Shaping a nanobody against CcmA

The surface of CcmA covered by this nanobody is built around a helix and the loop leading into it, where exposed leucine, methionine and valine side chains lie among polar and charged ones. CcmA, here from Gammaproteobacteria, is an ATPase involved in cytochrome c biogenesis. All complexes were modeled and all binding outcomes predicted from them; nothing was measured.

Target sequence: MRLDVVGLHCTRGYRSLFSELAFTLEAGQLLLVEGHNGSGKTTLLKTLAGLREPDAGQVLWEQQQPIVWLGHSNGIKDDLTALENLQMMQVMAGADSLLRRDAKSCISTLERMGLAGNGHRFPRHFSAGMKRRLALCRLLLSSACLWILDEPQAALDKAGIQLFEALLAEHLAQGGSAIMTSHHHVGLQGSHIQRLLLAA

Starting nanobody: EVQLVESGGGLVQAGGSLRLSCAASGFTYPPNLMTWYRQAPGKEREWVAAIVGRRFTLYADSVKGRFTISRDNSKNTVYLQMNSLKPEDTAVYYCNVVVVDLSGRADEYWGQGTQVTVSS

Predicted structure:
Amino acid sequence: MRLDVVGLHCTRGYRSLFSELAFTLEAGQLLLVEGHNGSGKTTLLKTLAGLREPDAGQVLWEQQQPIVWLGHSNGIKDDLTALENLQMMQVMAGADSLLRRDAKSCISTLERMGLAGNGHRFPRHFSAGMKRRLALCRLLLSSACLWILDEPQAALDKAGIQLFEALLAEHLAQGGSAIMTSHHHVGLQGSHIQRLLLAA
Amino acid sequence: EVQLVESGGGLVQAGGSLRLSCAASGFTYPPNLMTWYRQAPGKEREWVAAIVGRRFTLYADSVKGRFTISRDNSKNTVYLQMNSLKPEDTAVYYCNVVVVDLSGRADEYWGQGTQVTVSS
Repeated sequence: MRLDVVGLHCTRGYRSLFSELAFTLEAGQLLLVEGHNGSGKTTLLKTLAGLREPDAGQVLWEQQQPIVWLGHSNGIKDDLTALENLQMMQVMAGADSLLRRDAKSCISTLERMGLAGNGHRFPRHFSAGMKRRLALCRLLLSSACLWILDEPQAALDKAGIQLFEALLAEHLAQGGSAIMTSHHHVGLQGSHIQRLLLAA
Repeated sequence: EVQLVESGGGLVQAGGSLRLSCAASGFTYPPNLMTWYRQAPGKEREWVAAIVGRRFTLYADSVKGRFTISRDNSKNTVYLQMNSLKPEDTAVYYCNVVVVDLSGRADEYWGQGTQVTVSS
């Protein structure tokens, strides 16, 4: 897996958010996008995820790869139970028959994310932290090699942050890659972390 | 005893229609996820359409606008209405059902499959 970004330019109205942005991301690497609010972090991540076209430049893939996206919004259906939300995520990730009775089942995923016993509940009754944990379950239900995550730790308590960091470390160790923003210190060790500072 | 009974497959000309049915019986609780999959000769099985809970539907891009999944509100029966059929829709179609019990444990069941053949 290799992603090359060449001469990337994005504007908001008449104001440039960033221009001539270039970097390479390889397997096993984390790109940590830094900058003040309003510097264009979310716009960059959306552009890289294919949710927005850049004003100039190119995002080049060595091979077309599936991506998992998690933005500020959790992407959770309040009128589906927690378990039904995971089932939706599995279908959209292209899984067949993977709802088997092993550690990778939807129930096992809820347990791993600290939501044991909540499968039949509706997310409108969850705390913000519980909703964010539910949204993060998509990382475990997808085989995508690239994660693009906009402040994935938002609303998580200390235990939830530690859980997310463990998931990220596992993903990177298996040759996966990630691009993320964070207002929190990222407590990873021994990983290849590339930092990209966006200036206002 | 849990039973999945699929029906409605057959031979049809391109541009035609078929309606598949999957009747699910023997469950203590209504199925939470009912999905149609298909597998063409020499290809991997792929999902086609799903209904989550009572009414939330999802479709693969290759069938969007042509196929409609639905379920009978009074029964554990799921349907796949297949319109504007193309030769590339030729496959064995499988019904998949997931049921969740009171403890939250999910069980998965598969039908035996029904052949759909679309001639040009």

Residues are numbered sequentially along each chain, not by an antibody scheme. In the starting model, the binder's CDR2 lay across target Leu80, Met88 and Met92, while binder Leu33, Trp47 and Ala50 gathered around target Val91. Each variant was made from, and compared with, the best design up to that point, called the template.

The first variant, E108D, shortened a CDR3 glutamate that grazed target Ser97 and Arg101. Predicted affinity was lower, and the complex could not be modeled reliably. Since the charge was preserved, the shorter reach may have mattered, although such faint contacts explain little.

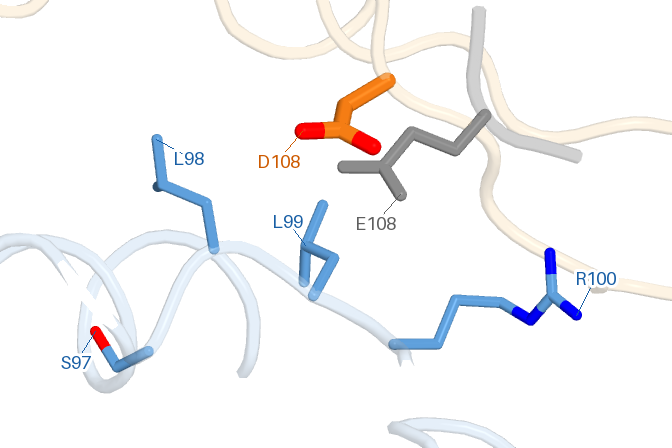
E108D near target Ser97, Leu98, Leu99 and Arg100, with the old side chain in gray, the new one in orange and target residues in blue. These views use one predicted model apiece and draw its polar contacts as dashes; some don't hold up in repeat predictions, and the text doesn't count them.

N32D, D107Y and E108Q were made together. Asn32 in CDR1 had brushed target Glu84 and Gln87, while binder Asp107 and Glu108 both lay at the edge of target Arg101. The variant ranked far lower and had no dependable binding position. An aspartate beside target Glu84 could be repelled, and removing acids near an arginine could cost some attraction, but these effects were not separated.

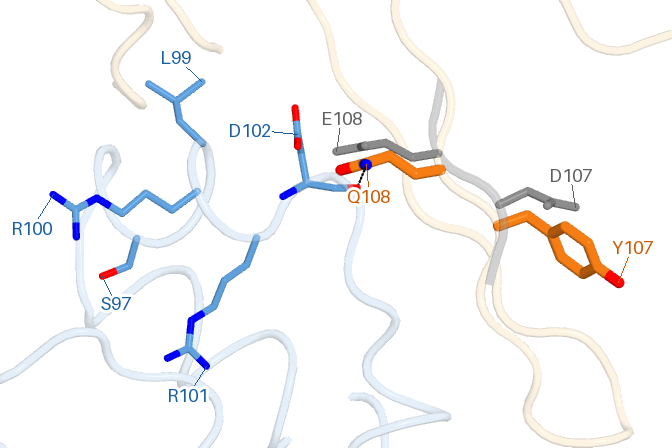
E108Q and D107Y beside target Ser97, Arg100, Arg101 and Asp102.

V100S put a small polar residue in place of the CDR3 valine resting on target Leu83. Predicted affinity was about the same, and the starting design remained the template. The serine formed a hydrogen bond to target Gln87, which plausibly made up for the lost hydrophobic contact.

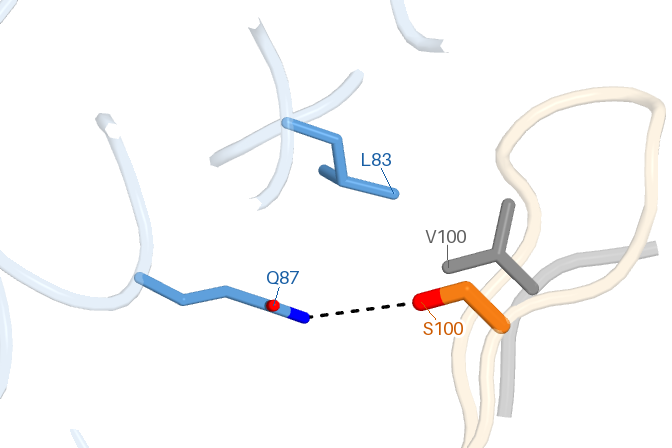
V100S with target Leu83 and Gln87.

S103R and G104N changed neighboring CDR3 residues. Ser103 had no lasting contact with the target, and Gly104 only just reached target Ile107. The pair was predicted to improve binding, and this variant became the template. Asn104 settled against Ile107, whereas Arg103 found no regular partner. That points to the added side chain at position 104 as the likelier cause, though neither mutation was tested alone.

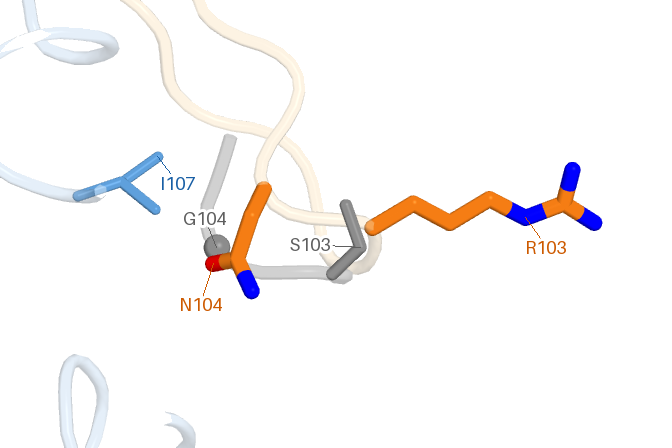
G104N and S103R near target Ile107.

N32L replaced the CDR1 asparagine that lightly met target Leu83, Glu84 and Gln87. The result was a far poorer predicted binder, which could not be placed on the target with confidence. Leucine is similar in size but cannot hydrogen bond through its side chain, so it may have suited this partly polar spot badly or disturbed the shape of the loop.

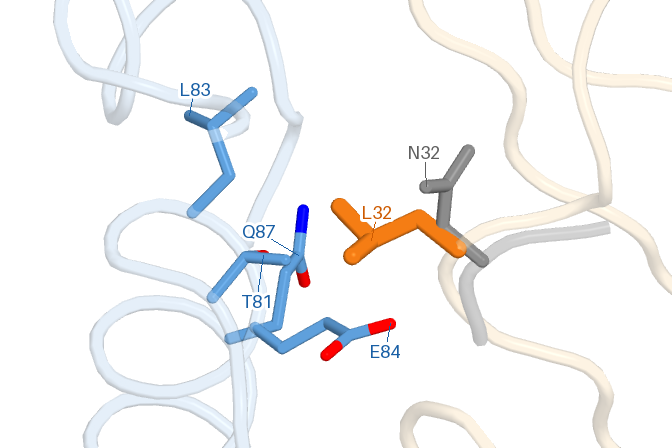
N32L among target Thr81, Leu83, Glu84 and Gln87.

L33M and L58R altered a CDR1 leucine lying on target Gln87 and Val91 and a CDR2 leucine lying on target Met88 and Met92. This variant underperformed badly in silico and yielded no reliable complex. Methionine is a fairly mild substitute for leucine, so suspicion falls mainly on the arginine, whose charge would be costly to bury against the target's methionines.

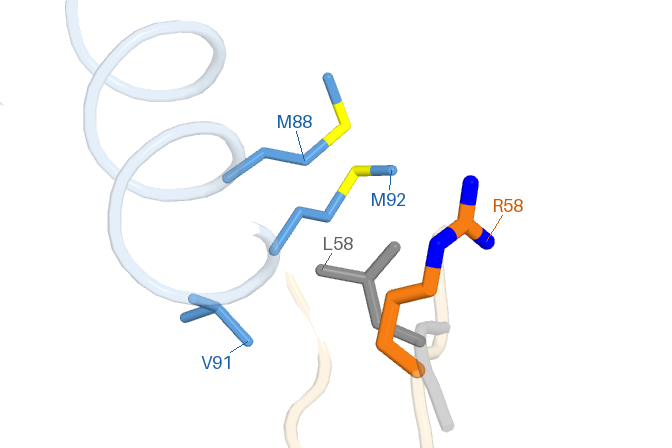
L58R facing target Met88, Val91 and Met92.

Another variant combined F56H, L58T and V100I. Binder Phe56 had covered target Lys77, Leu80 and Met88, with binder Leu58 on target Met88 and Met92 and binder Val100 on target Leu83. Predicted affinity was much lower, and the binding geometry became uncertain. Both CDR2 mutations put smaller, more polar groups on a greasy patch, a reasonable explanation that does not rule out a role for V100I.

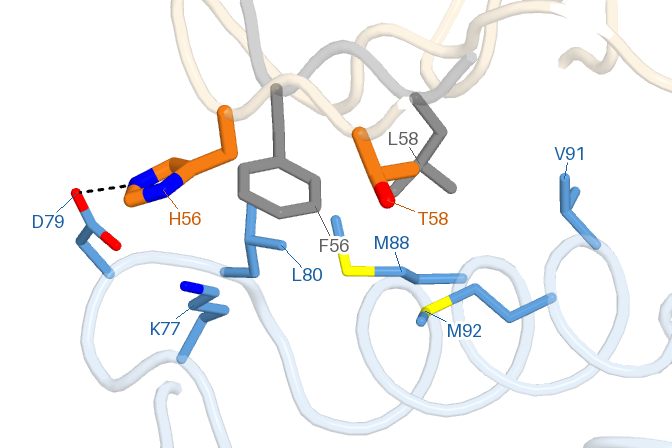
F56H and L58T over target Lys77, Leu80, Met88, Val91 and Met92.

V52L, R55Y and F56L all fell in CDR2. Val52 had sat against target Leu80, Glu84 and Met88, next to the patch under binder Phe56, while Arg55 had no consistent partner. The combination ranked far lower, without a trustworthy model of the complex. Positions 52 and 56 both stayed hydrophobic, which suggests that shape matters here too, unless the new tyrosine was responsible.

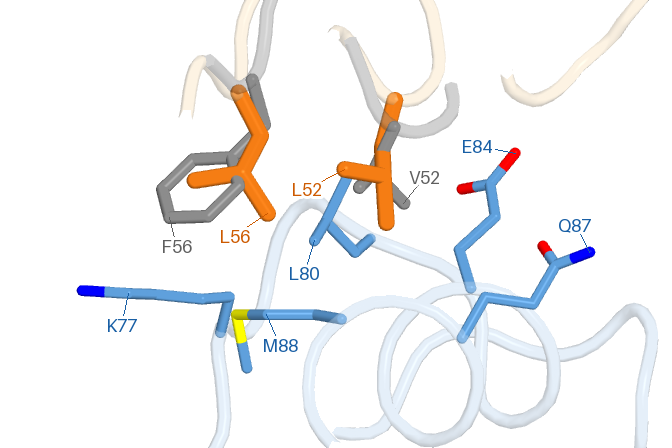
V52L and F56L laid onto the template's pose, with target Lys77, Leu80, Glu84 and Met88.

L58F, made alone, enlarged the binder leucine that met target Met88 and Met92. It was predicted to impair binding severely, and no clear docking arrangement emerged. Hydrophobicity was evidently not enough, and the rigid ring was probably too bulky for the space beside the helix.

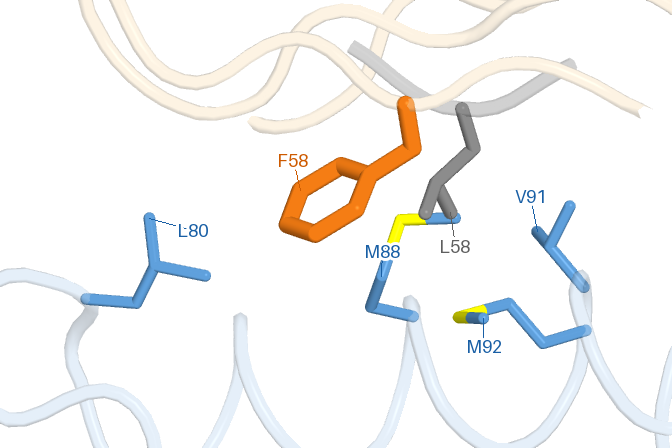
L58F against target Leu80, Met88, Val91 and Met92.

N32D, F56P and N104G spanned the three CDRs, changing the asparagine near target Glu84, the ring over target Lys77, Leu80 and Met88, and the side chain on target Ile107. This was a much poorer predicted binder, with no settled position on the target. The starting design had docked with glycine at 104, so the likelier causes were the acid near Glu84 and the proline, which removes the ring and constrains the backbone.

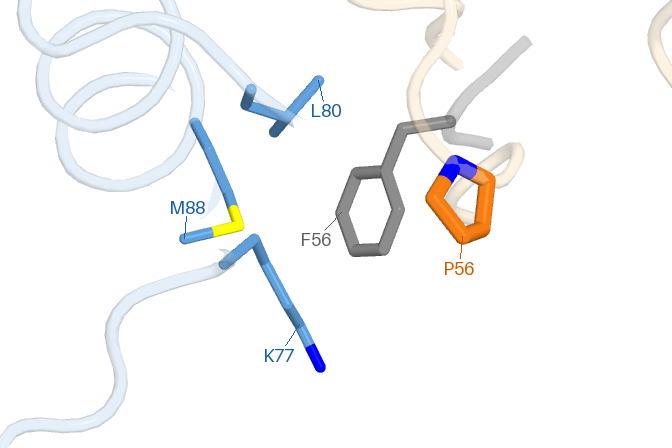
F56P laid onto the template's pose, with target Lys77, Leu80 and Met88.

N104Y exchanged the CDR3 asparagine on target Ile107 for a tyrosine. Predicted affinity was far higher, and the variant became the template. Tyr104 kept the Ile107 contact and extended to a target loop, lying against Gly117, Gly119 and His120 and hydrogen bonding to the backbone of both glycines. The backbone of binder Asp101 also gained a hydrogen bond to target His120. Glycines leave the main chain accessible, which probably let the flat ring lie close and offered partners for its hydroxyl.

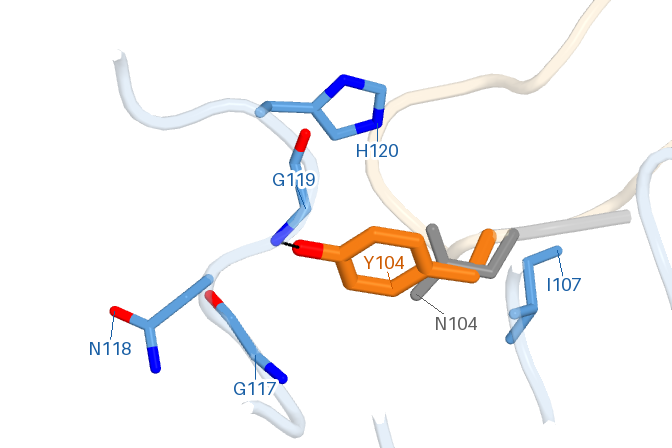
N104Y with target Ile107, Gly117, Asn118, Gly119 and His120.

E108Q, now on its own, neutralized the binder glutamate that skimmed target Arg101. The ranking was essentially unchanged, and the mutation was not kept. Gln108 made only glancing contact with target Arg100 and Asp102. Set beside E108D, this suggests that length mattered more than charge, although the two were tested on different templates.

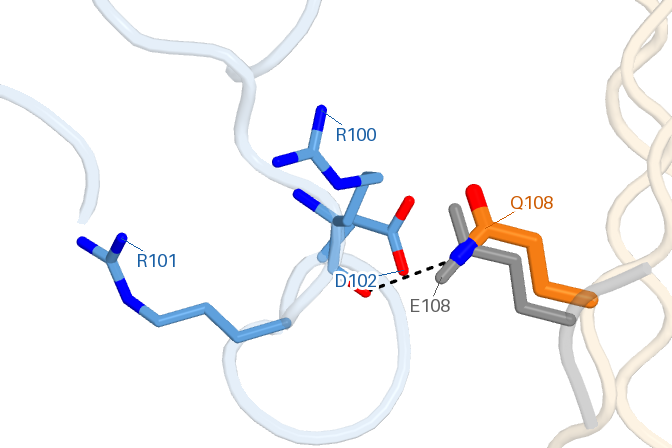
E108Q near target Arg100, Arg101 and Asp102.

T35Q, L58I and A106S came as a set. Binder Thr35 had no persistent contact, Leu58 by now lay on target Met88, Val91 and Met92, and binder Ala106 rested on target Ala103. The variant outperformed the template in silico, and all three mutations were carried forward. Ile58 covered the same residues as the leucine, Gln35 just reached target Val91 and Arg101, and Ser106 sat loosely by target Ala103, Lys104 and Ile107. Binder Leu33 lost its contact with target Gln87. Isoleucine may have fitted the helix more snugly, or glutamine may have filled a gap, but the contacts did not single out a cause.

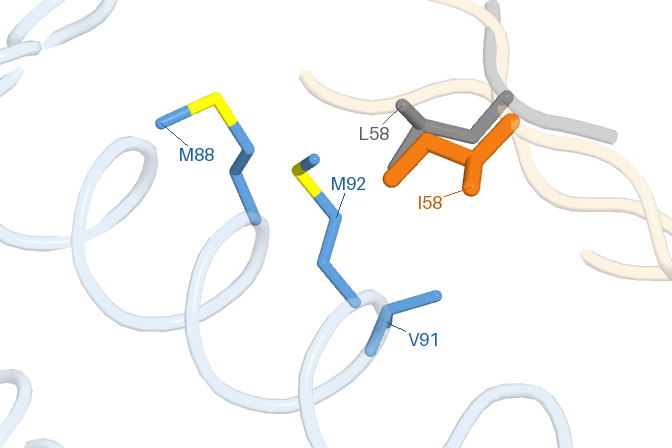
L58I facing target Met88, Val91 and Met92.

N32K, D101S and S106I followed. Binder Asn32 had bordered target Leu83, Glu84, Gln87 and His120, binder Asp101 had bonded through its backbone to His120, and Ser106 had grazed the helix carrying target Ile107. Predicted affinity was far lower, leaving no credible complex. Serine could in principle keep a backbone bond, so crowding by the lysine or isoleucine seems more likely. Aspartate, leucine and lysine at position 32 had each now appeared in a much weaker predicted binder, though only leucine in isolation.

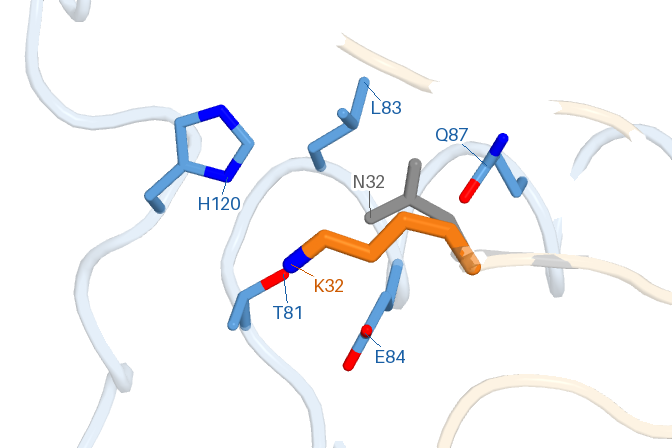
N32K laid onto the template's pose, with target Leu83, Glu84, Gln87 and His120.

G53P replaced a CDR2 glycine in faint contact with target Leu80 and Glu84. The variant ranked far lower, and its placement was unreliable. Glycine permits backbone angles that proline cannot adopt, so the mutation may have bent the loop that presents binder Val52 and Phe56.

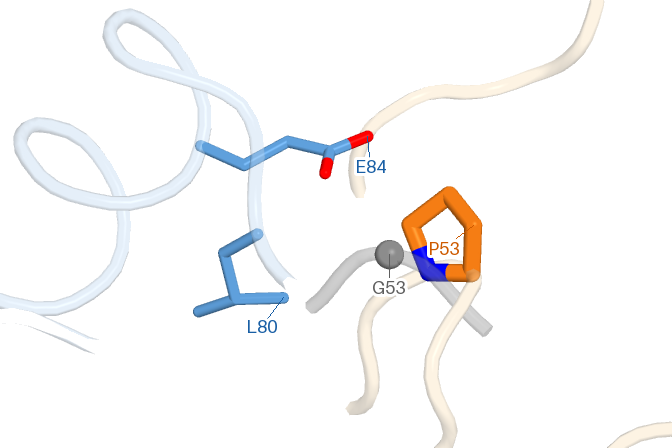
G53P laid onto the template's pose, with target Leu80 and Glu84.

S106A restored the original alanine where the binder's serine brushed target Ala103, Lys104 and Ile107. Predicted binding hardly moved, so the template kept Ser106. Alanine made the same light contacts. The hydroxyl therefore seemed dispensable, and the earlier gain probably came from T35Q, L58I or both.

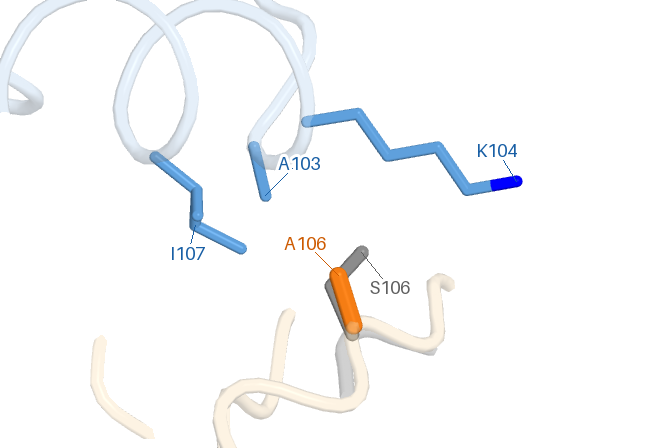
S106A beside target Ala103, Lys104 and Ile107.

V52P, G53Y and I58A changed CDR2, where Val52 had pressed on target Leu80 and Glu84, Gly53 had skirted the same pair, and Ile58 had covered target Met88, Val91 and Met92. Together they were predicted to impair binding greatly, and no convincing complex formed in the model. The first two could have distorted the loop, while alanine would leave much of the hydrophobic patch uncovered.

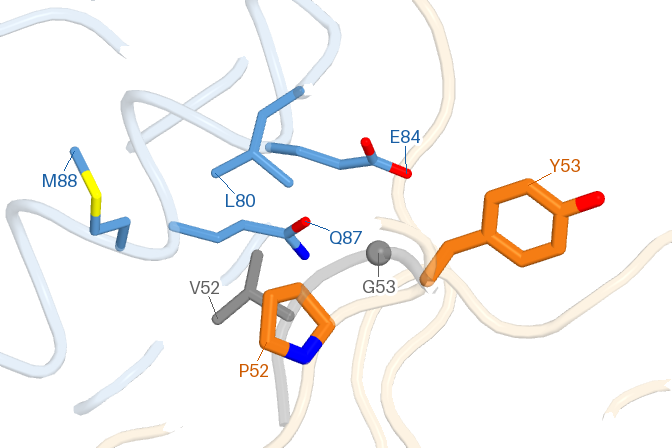
G53Y and V52P laid onto the template's pose, with target Leu80, Glu84, Gln87 and Met88.

V52H, L102Q and Y104A replaced the binder valine on target Leu80 and Glu84, a leucine at the fringe of target His120, and the tyrosine spanning target Ile107 and the glycine loop. The variant underperformed by a wide margin in silico and could not be docked with any certainty. Losing the tyrosine's ring and hydrogen bonds probably contributed, and histidine may have been too large or polar for position 52.

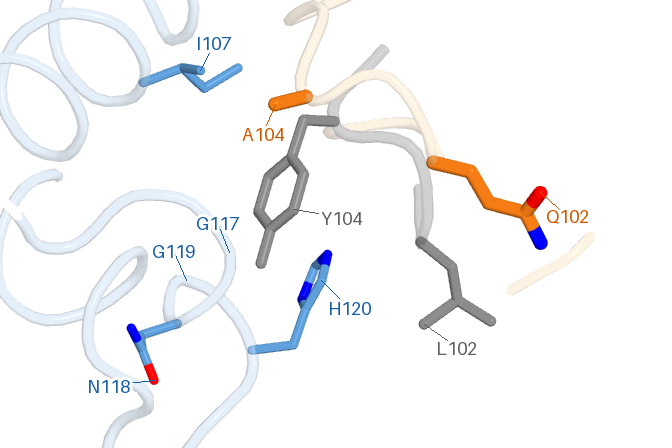
Y104A and L102Q laid onto the template's pose, with target Ile107, Gly117, Gly119 and His120.

The best design overall differed from the start by T35Q, L58I, S103R, G104Y and A106S. It was a far better predicted binder than the starting nanobody, and its interface was modeled with confidence.

Final nanobody: EVQLVESGGGLVQAGGSLRLSCAASGFTYPPNLMQWYRQAPGKEREWVAAIVGRRFTIYADSVKGRFTISRDNSKNTVYLQMNSLKPEDTAVYYCNVVVVDLRYRSDEYWGQGTQVTVSS

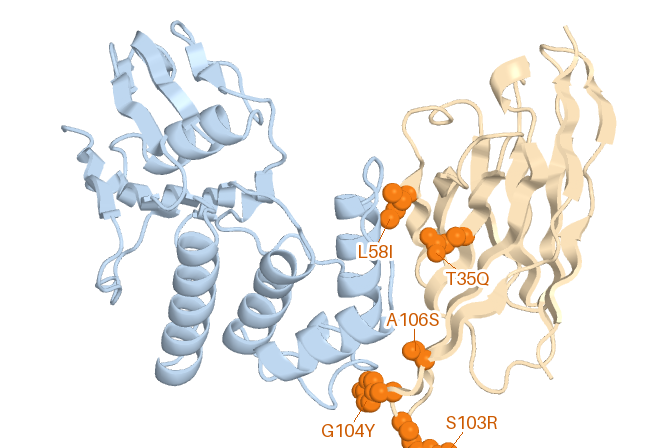
The whole final complex, with the target in pale blue, the binder in pale orange and the side chains that differ from the start as orange spheres.

The predictions favor a binder that covers two neighboring areas of CcmA. One is the hydrophobic strip of target Leu80, Met88, Val91 and Met92, served by a compact valine at binder position 52, a phenyl ring at 56, a medium-sized aliphatic residue such as isoleucine or leucine at 58, and framework Trp47. The other is target Ile107 with the loop from Gly117 to His120, where a tyrosine at binder position 104 offers both a broad surface and hydrogen bonds to the target backbone. It gave the clearest predicted gain from a single mutation. Binder Tyr29, Val100 and the backbone of Asp101 complete the contact around target His120.

The predictions leave room for serine at binder position 100, alanine or serine at 106 and glutamine at 108, but disfavor aspartate at 108. They favor keeping binder Asn32 and Gly53, however slight their contacts appear. They argue against an aromatic ring at 58 and, on the less direct evidence of combined mutations, against charged, polar or very small residues there and against replacing Val52, Phe56 or Tyr104.